# A nanobody against a pyrin domain-containing protein

Target, a pyrin domain-containing protein from Sauria: MEKTITDSLVSTLENLRENELKKFKLKLHEFPVKKGYDNIPRGTLEKADVVDLSLLLLNFYTRDYAVQVTAEVLRTINCRDEAERLLGHCRKGTNHTF

Starting nanobody, numbered sequentially along the chain: QVQLQESGGGLVQPGGSLRLSCAASGFTFSGDYLLWVRQAPEKGLEWVSTIMGKRGGTYYKDSVKGRFTVSRDNAKNTLYLQMNSLKPEDAAQYYCAKFDPDDDYDEPGPFLNGYRGQGTQVTVSS

Modelled complex:
């Protein structure tokens, strides 16, 4: 069964070590979001656990852009394998339906 | 036929308190995201507070932390915002909103991706 985008974000971010998650949150706040979007406030990111962080990404950036932002931030903190797995998982969602 | 109806706004002096309510109908109150946003004249919509569903996490804009408290009563299907120590900069039309991460949204932003009521006016006069 295919994961939802929410499930994919949660599982990806759950796999980060605590120091990687701290770096992720810092770089996410600094990420140069495209026109029409706002950065998530630093205090909000610092408090959020992985589930809340995933939901904040989806709310602030919508489904497709949230995935792109997440992958780009993961690459920035040297979590390239995690970024590529996330991107591959989301692209394969239409190809793996039952 | 999702409906959100805000109430509880009014005129207060600086330092005063108000409690906003948001009555919800037409959906299961599972509560992935319930939000308060506000709009002052000549400004865009501004996020104020979020309460997560049963997980209970609460998040606030930095300028309202310690003064505002968001809560929900699932039995009454109602979202609340307790606003204490009100300042002139808090004056705005306040809206509640629902965000469901499984819905297909065409627009970005926390308030553009959810259902929103007509709002309730908060005025803080000196």
């Amino acid at each position: 069964m295919e994961k939802t985008i929410t499930d994919s974000l949660v599982s990806t971010l759950e796999n980060l070590r605590e120091n990687e998650l701290k770096k992720f949150k810092l770089k996410l706040h600094e990420f140069p979001v495209k026109k029409g979007y706002d950065n998530i406030p630093r205090g909000t990111l610092e408090k959020a656990d992985v589930v809340d962080l995933s939901l904040l990404l989806l709310n602030f950036y919508t489904r497709d852009y949230a995935v792109q932002v997440t992958a780009e931030v993961l690459r920035t903190i040297n979590c390239r394998d995690e970024a590529e797995r996330l991107l591959g998982h989301c692209r394969k969602g239409t190809n793996h339906t039952f | 036929q999702v409906q959100l109806q805000e109430s509880g706004g009014g005129l207060v002096q600086p330092g005063g308190s108000l409690r906003l309510s948001c009555a919800a109908s037409g959906f299961t109150f599972s509560g992935d995201y319930l939000l308060w946003v506000r709009q002052a004249p000549e400004k865009g919509l501004e996020w104020v507070s979020t309460i997560m569903g049963k997980r209970g996490g609460t998040y606030y804009k930095d300028s309202v932390k310690g003064r505002f408290t968001v809560s929900r009563d699932n039995a009454k299907n109602t979202l609340y915002l307790q606003m204490n120590s009100l300042k002139p900069e808090d004056a705005a039309q306040y809206y509640c909103a629902k965000f469901d991460p499984d819905d297909d949204y065409d627009e970005p932003g926390p308030f553009l991706n959810g259902y929103r009521g007509q709002g309730t006016q908060v005025t803080v006069s000196s």

All structures and binding changes described here were computed predictions, not laboratory measurements.

## The CDR3 prolines and CDR2 position 52

Step 1 made P110S in the binder's CDR3, where Pro110 rested against target Phe60. With the starting design as the reference, the substitution sharply lowered predicted affinity. The variant could not be placed reliably on the target. A small polar serine may have been a poor replacement for a ring that both stiffened the loop and covered an aromatic side chain.

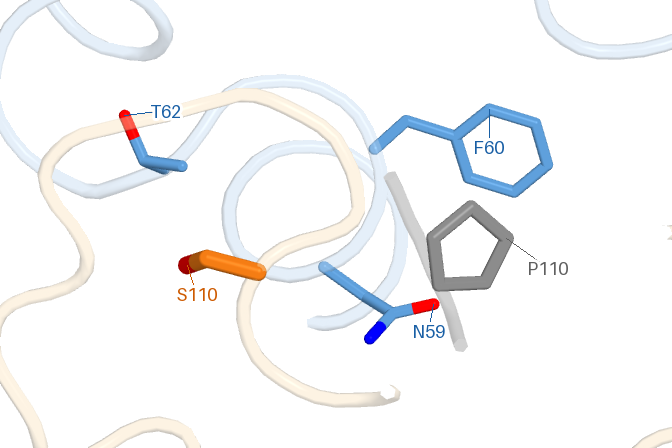
P110S overlaid on the reference pose near target Asn59, Phe60 and Thr62, with the old side chain gray, the new one orange and target residues blue. In every panel, a dashed line is a polar contact in that particular model; the discussion ignores those that don't recur across predictions.

Step 2 combined M52Y and N113R. Met52 in CDR2 lay against target Asp52, Leu55 and Leu56, while Asn113 in CDR3 had no stable contact. The outcome for modelled engagement was a large loss, with no dependable binding pose. Tyrosine may have crowded the methionine's site, but its effect was not separated from the arginine's.

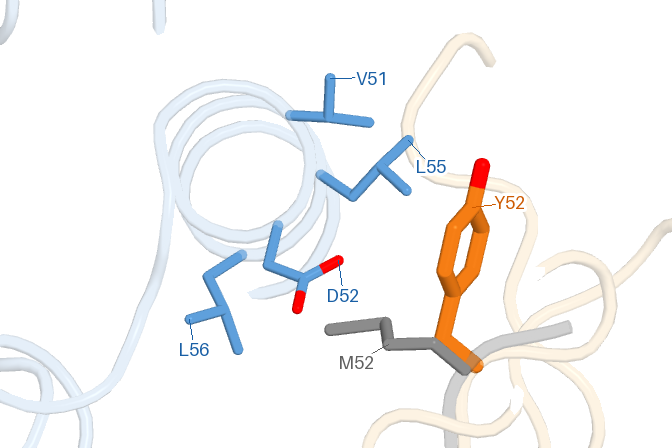
M52Y overlaid on the reference pose beside target Val51, Asp52, Leu55 and Leu56.

Step 3 paired M52I, at that same CDR2 site, with P108W, which replaced a CDR3 proline lying against target Tyr37. Recognition of the target was predicted to deteriorate severely. No trustworthy complex emerged, and this step alone could not assign the loss to either substitution.

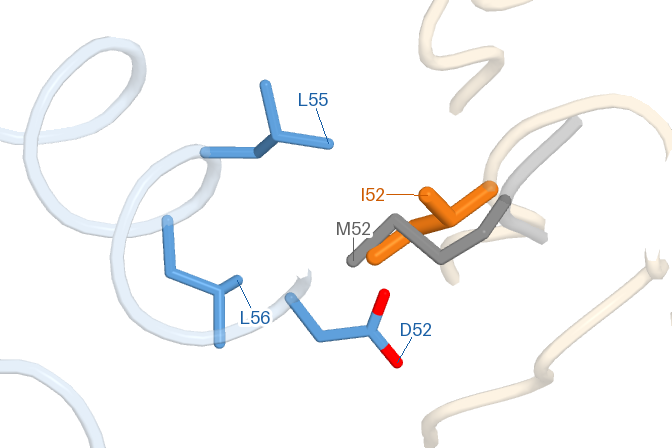
M52I overlaid on the reference pose beside target Asp52, Leu55 and Leu56.

Step 4 changed only the proline next to target Tyr37, through P108E. The binder was modelled as a far looser partner, and its placement was uncertain. Both variants lacking Pro108 thus fared badly, suggesting that its compact ring or its restraint on the backbone mattered.

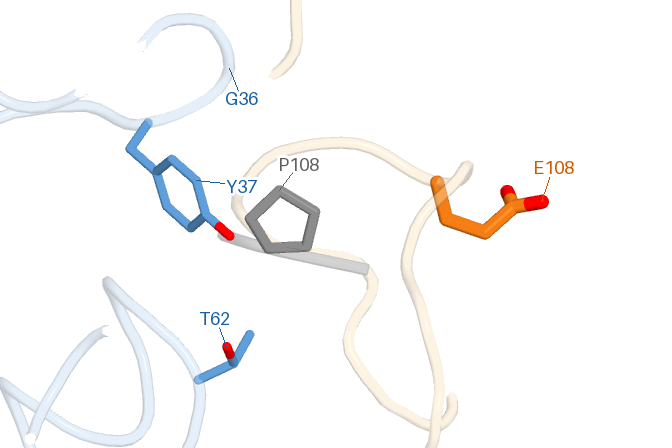
P108E overlaid on the reference pose near target Gly36, Tyr37 and Thr62.

## The CDR2 flank and CDR1

Step 5 introduced L35H and Y59V. Leu35 in CDR1 only grazed target Asn59, whereas Tyr59 in CDR2 contacted target Thr44, Lys47, Ala48 and Asp52 and hydrogen-bonded to that aspartate. The variant was expected to bind about as avidly as the reference and was not kept.

The binder shifted, with His35 hydrogen-bonding to target Asn59 and Val59 settling against target Pro41 and Thr44. Binder Trp47 and Lys61 reached target Asp38, the lysine through a salt bridge, and binder Asp102 bonded to the backbone of target Thr6. These gains may have offset the losses, which included the contacts of binder Thr58 and Pro108.

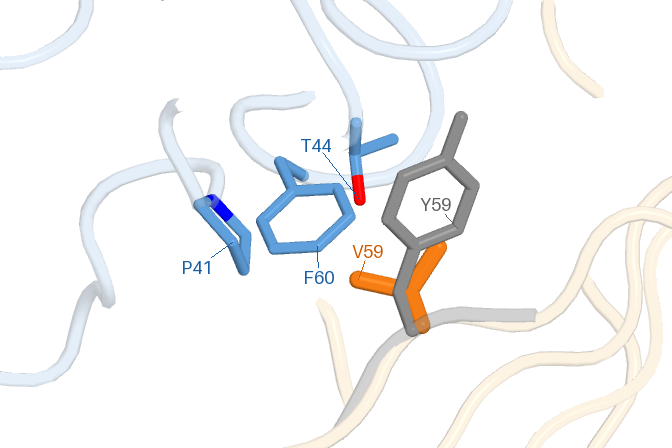
Y59V near target Pro41, Thr44 and Phe60, with the old binder overlaid on the new pose.

Step 6 made T58I in CDR2, where Thr58 used its backbone to hydrogen-bond to target Lys47. Predicted affinity was neither appreciably gained nor lost, so threonine stayed. Ile58 had no persistent contact with the target, which suggested that the bond contributed little.

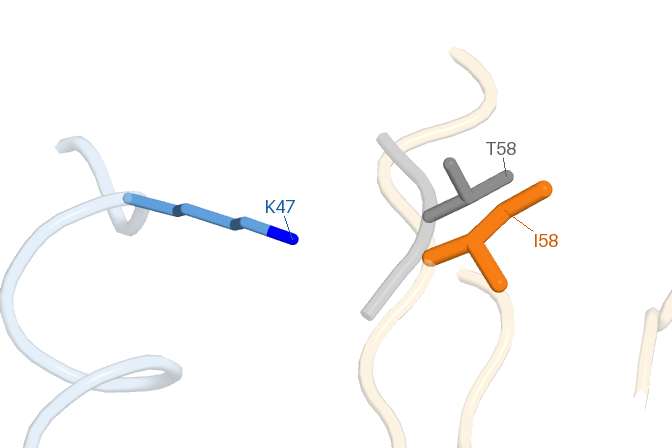
T58I beside target Lys47.

Step 7 combined T58D and Y59I, replacing both the threonine bonded to target Lys47 and the tyrosine bonded to target Asp52. Relative to the reference, the pair greatly lowered computed affinity and left no reliable pose. Each position had tolerated another substitution, so the added negative charge, or losing tyrosine without the accompanying binder His35, may have been responsible.

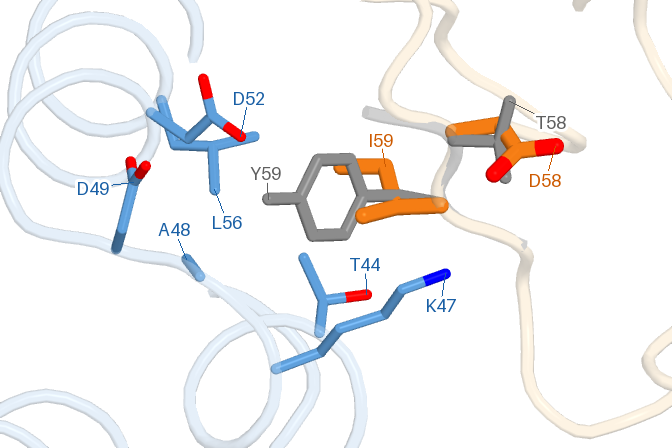
T58D and Y59I overlaid on the reference pose near target Thr44, Lys47, Asp49 and Asp52.

## CDR3 and the region around target Asp52

Step 8 made D103G and N113F in CDR3. Binder Asp103 only brushed target Arg63, and binder Asn113 had no consistent partner. The predicted outcome for engagement was a heavy loss. The complex was too uncertain to interpret, and the sparse original contacts did not explain the result.

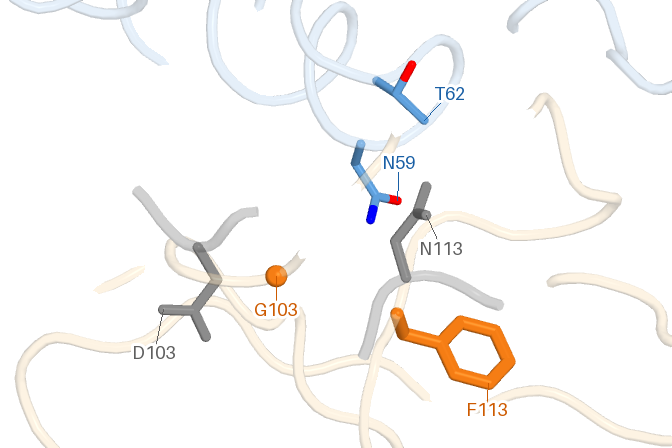
D103G and N113F overlaid on the reference pose near target Asn59 and Thr62.

Step 9 introduced G109M at a CDR3 glycine in marginal contact with target Asn59 and Phe60. Modelled recognition deteriorated steeply, and no convincing pose was found. Glycine permits backbone shapes that other residues disfavor, so the loop may have been disturbed in this particular background.

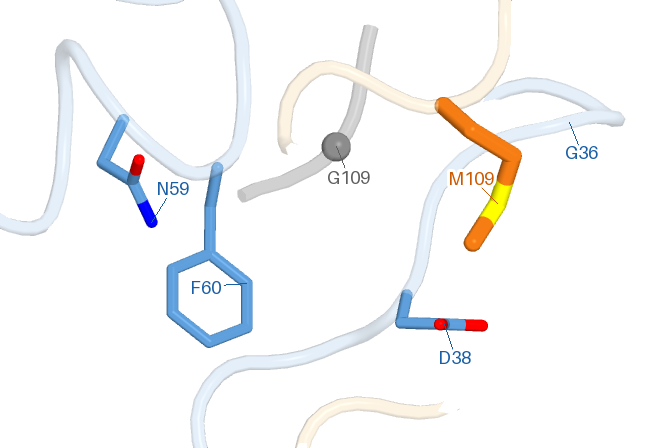
G109M near target Gly36, Asp38, Asn59 and Phe60.

Step 10 paired R55W with P110V. Arg55 in CDR2 formed a salt bridge with target Asp52, and Pro110 in CDR3 lay on target Phe60. The resulting binder was predicted to be a much looser partner and had no well-defined position on the target. As in step 1, removing the proline may have sufficed, although losing the positive charge could also have contributed.

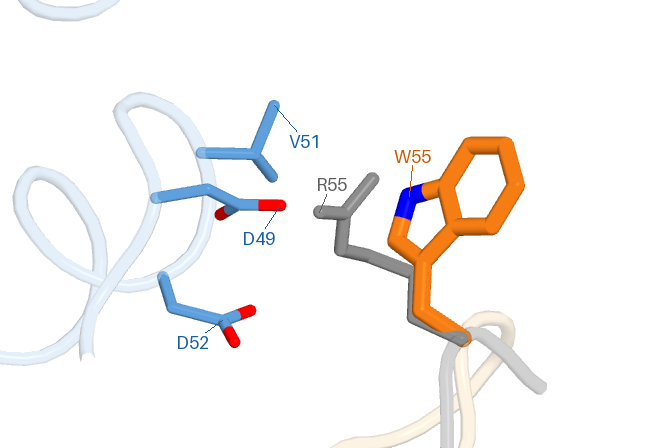
R55W overlaid on the reference pose near target Asp49, Val51 and Asp52.

Step 11 made G57N in CDR2, where the glycine scarcely reached target Asp52. The variant was expected to bind more avidly than the reference, and it became the new reference. Binder Asn57 hydrogen-bonded to target Asp52. Its amide probably helped by offering the carboxylate a donor where there had been no side chain.

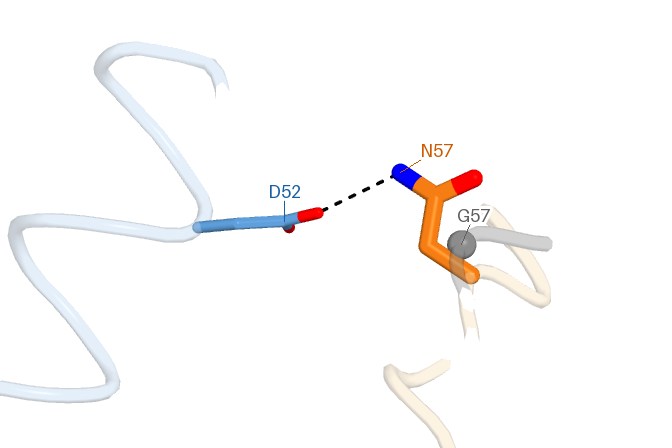
G57N beside target Asp52.

Step 12 added F99G to the new reference, removing a CDR3 ring that sat against target Leu58 and Asn59. Much predicted affinity was lost, and the binding pose became uncertain. Glycine likely left a gap in the packing and loosened the base of the loop.

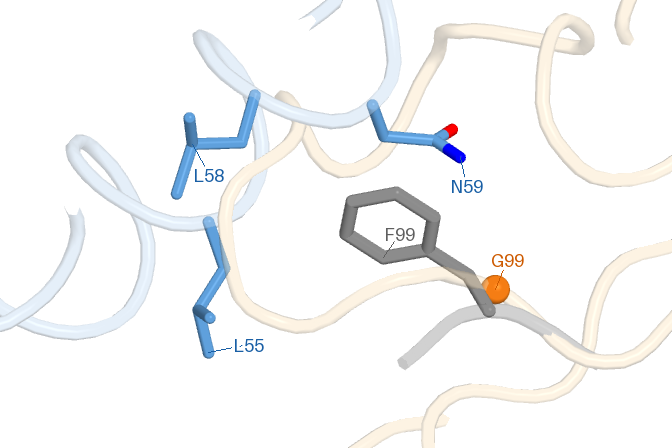
F99G overlaid on the reference pose near target Leu55, Leu58 and Asn59.

Step 13 repeated G109M, now with binder Asn57 present and the glycine lightly touching target Gly36, Tyr37 and Phe60. The substitution kept computed affinity near baseline and was not carried forward. Binder Met109 skimmed target Asn59 and Phe60, while binder Pro110 gained packing against that asparagine. The contrast with step 9 suggested that a better-anchored CDR2 let the binder tolerate this change.

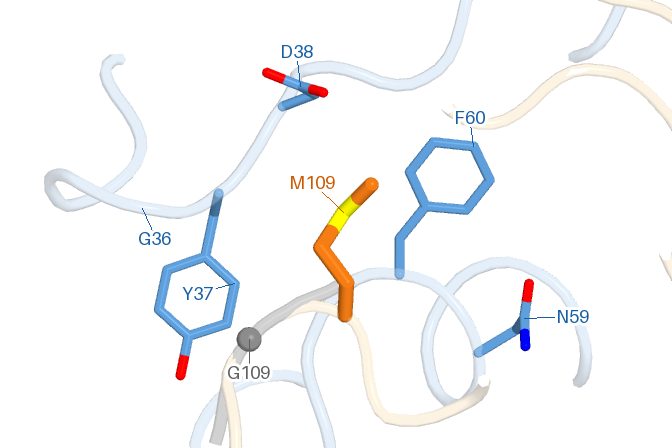
G109M near target Gly36, Tyr37, Asp38, Asn59 and Phe60.

Step 14 made F99Y, adding a hydroxyl to the ring that contacted target Leu58 and Asn59. The outcome for predicted engagement was a large loss, without a credible pose. The hydroxyl may have lacked room or a polar partner. Together with step 12, this pointed to a site suited to phenylalanine's size and nonpolar ring.

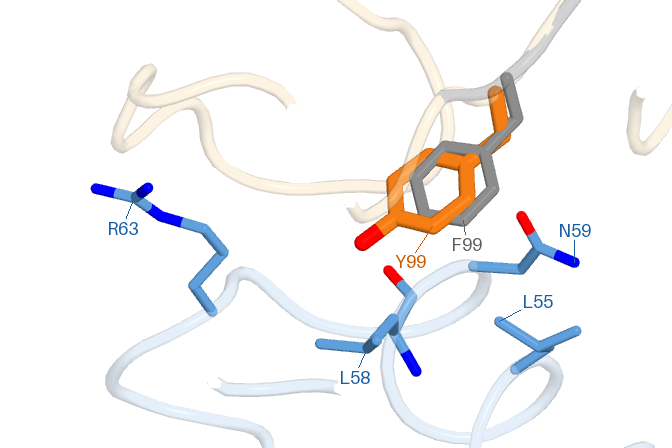
F99Y near target Leu55, Leu58, Asn59 and Arg63.

Step 15 introduced M52I alone, replacing the methionine lying against target Asp52, Leu55 and Leu56. Recognition was predicted to improve greatly, and the variant became the reference.

Binder Ile52 retained contact with target Asp52 and Leu56. Tyr33 in CDR1 gained packing against target Leu56 and a hydrogen bond to target Asn59, while binder Arg55 lost its contact with target Val51 and its salt bridge to target Asp52. The shorter, branched side chain may have let Tyr33 seat more closely. In hindsight, the loss in step 3 probably reflected P108W or the absence of binder Asn57.

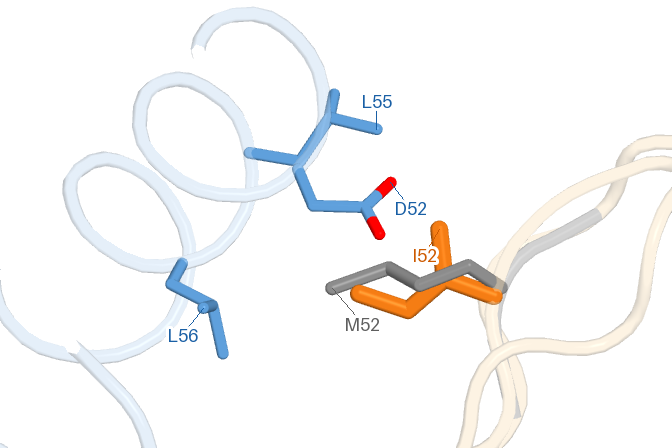
M52I beside target Asp52, Leu55 and Leu56.

## The CDR3 polar contacts and the hydrophobic center

Step 16 combined D103G and F111Y in CDR3. Binder Asp103 made only glancing contact with target Arg63, and binder Phe111 rested on target Asn59 and Phe60. The binder was modelled as a tighter partner, so both substitutions entered the reference.

The backbone of binder Gly103 hydrogen-bonded to target Arg63. Binder Tyr111 preserved the ring's packing, hydrogen-bonded to target Asp38 and used its backbone to bond with target Asn59, although binder Pro110 lost contact with target Phe60. The new polar contacts plausibly explained the gain, but neither substitution was tested alone.

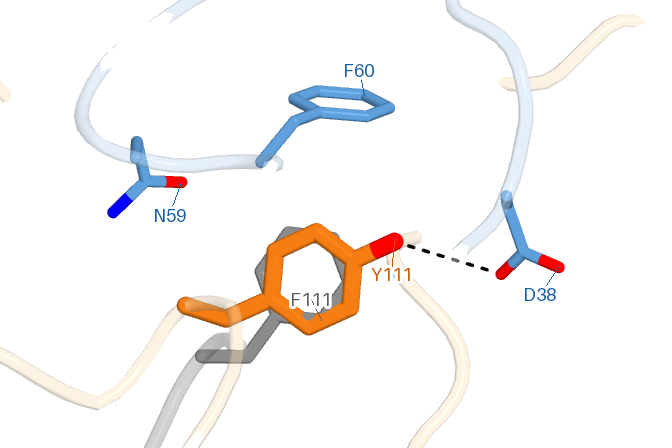
F111Y beside target Asp38, Asn59 and Phe60.

Step 17 made G103S and Y111R, replacing the glycine bonded to target Arg63 and the tyrosine engaging target Asp38, Asn59 and Phe60. Predicted affinity was lost as a result. Binder Ser103 only grazed target Arg63, and binder Arg111 found no stable partner. Elsewhere, binder Tyr105 reached target Leu58 and Thr62, and binder Pro108 replaced Pro110 against target Tyr37. These contacts apparently did not make up for the missing ring and hydrogen bonds.

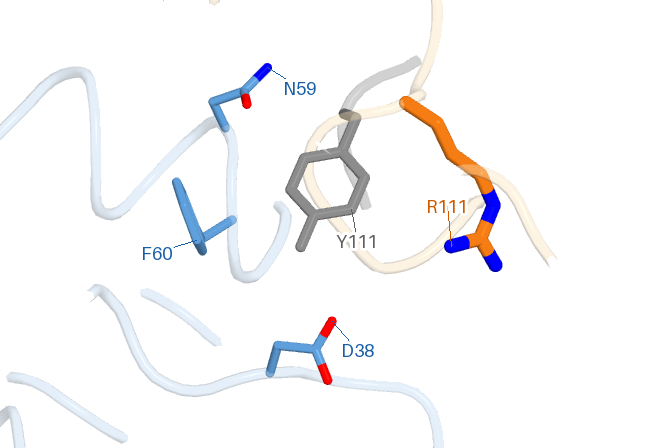
Y111R near target Asp38, Asn59 and Phe60.

Step 18 paired I52Y with P101I. Ile52 in CDR2 contacted target Asp52, and Pro101 in CDR3 lay against target Leu55. Compared with the reference, the pair drastically lowered modelled affinity, and the binder could not be positioned with confidence. Crowding by tyrosine would fit step 2 as well, but loss of the proline was an equally possible cause.

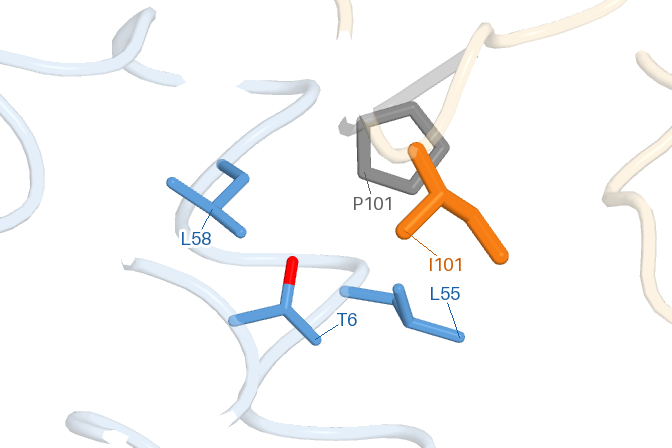
P101I overlaid on the reference pose near target Thr6, Leu55 and Leu58.

Step 19 introduced N113D at a CDR3 asparagine that now brushed target Leu58 and Thr62. The computed outcome for engagement was a loss. Binder Asp113 made no lasting contact. Binder Gly103 lost its bond to target Arg63, the backbone-to-backbone bond with target Asn59 passed from binder Tyr111 to Gly109, and binder Pro108 again replaced Pro110 at target Tyr37. The asparagine may therefore have helped to shape the loop, consistent with the losses in steps 2 and 8.

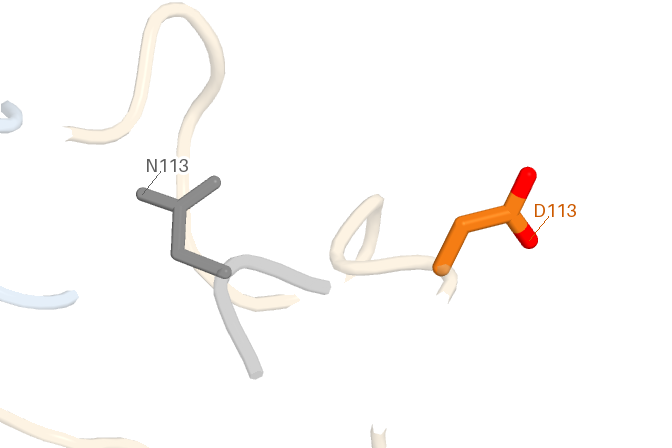
N113D with the old binder overlaid on the new pose and no target residue close enough to be drawn.

## The whole interface

The best design came from step 16 and carried M52I, G57N, D103G and F111Y. It was predicted to bind far better than the starting nanobody.

Its sequence: QVQLQESGGGLVQPGGSLRLSCAASGFTFSGDYLLWVRQAPEKGLEWVSTIIGKRGNTYYKDSVKGRFTVSRDNAKNTLYLQMNSLKPEDAAQYYCAKFDPDGDYDEPGPYLNGYRGQGTQVTVSS

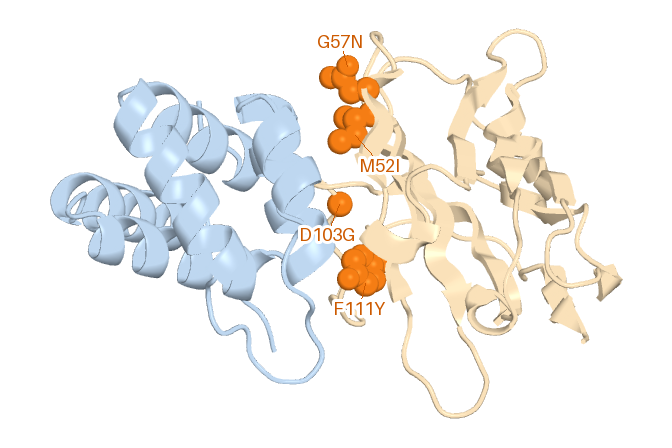
The final complex, with the target pale blue, the binder pale orange and side chains that differ from the start shown as orange spheres.

The predictions favored close packing on the target helix bearing Leu55, Leu56, Leu58 and Asn59, supplied by binder Tyr33, Phe99 and Pro101. Binder position 99 did best with phenylalanine, and position 52 with compact, branched isoleucine. Target Asp52 suited hydrogen-bond donors, here binder Asn57 and Tyr59, while binder Arg55 paired with target Asp49.

At target Phe60, the favored design presented the aromatic rings of framework Trp47 and CDR3 Tyr111. That tyrosine also bonded to target Asp38 and Asn59, and it was favored in combination with binder Gly103, whose backbone engaged target Arg63.

The predictions argued against removing or hydroxylating the ring of binder Phe99, and against the replacements tried for binder Pro108, Pro110 and Asn113, which probably helped hold CDR3 in shape. Tyrosine at binder position 52 and arginine at 111 also looked unfavorable, though each was seen only alongside another substitution.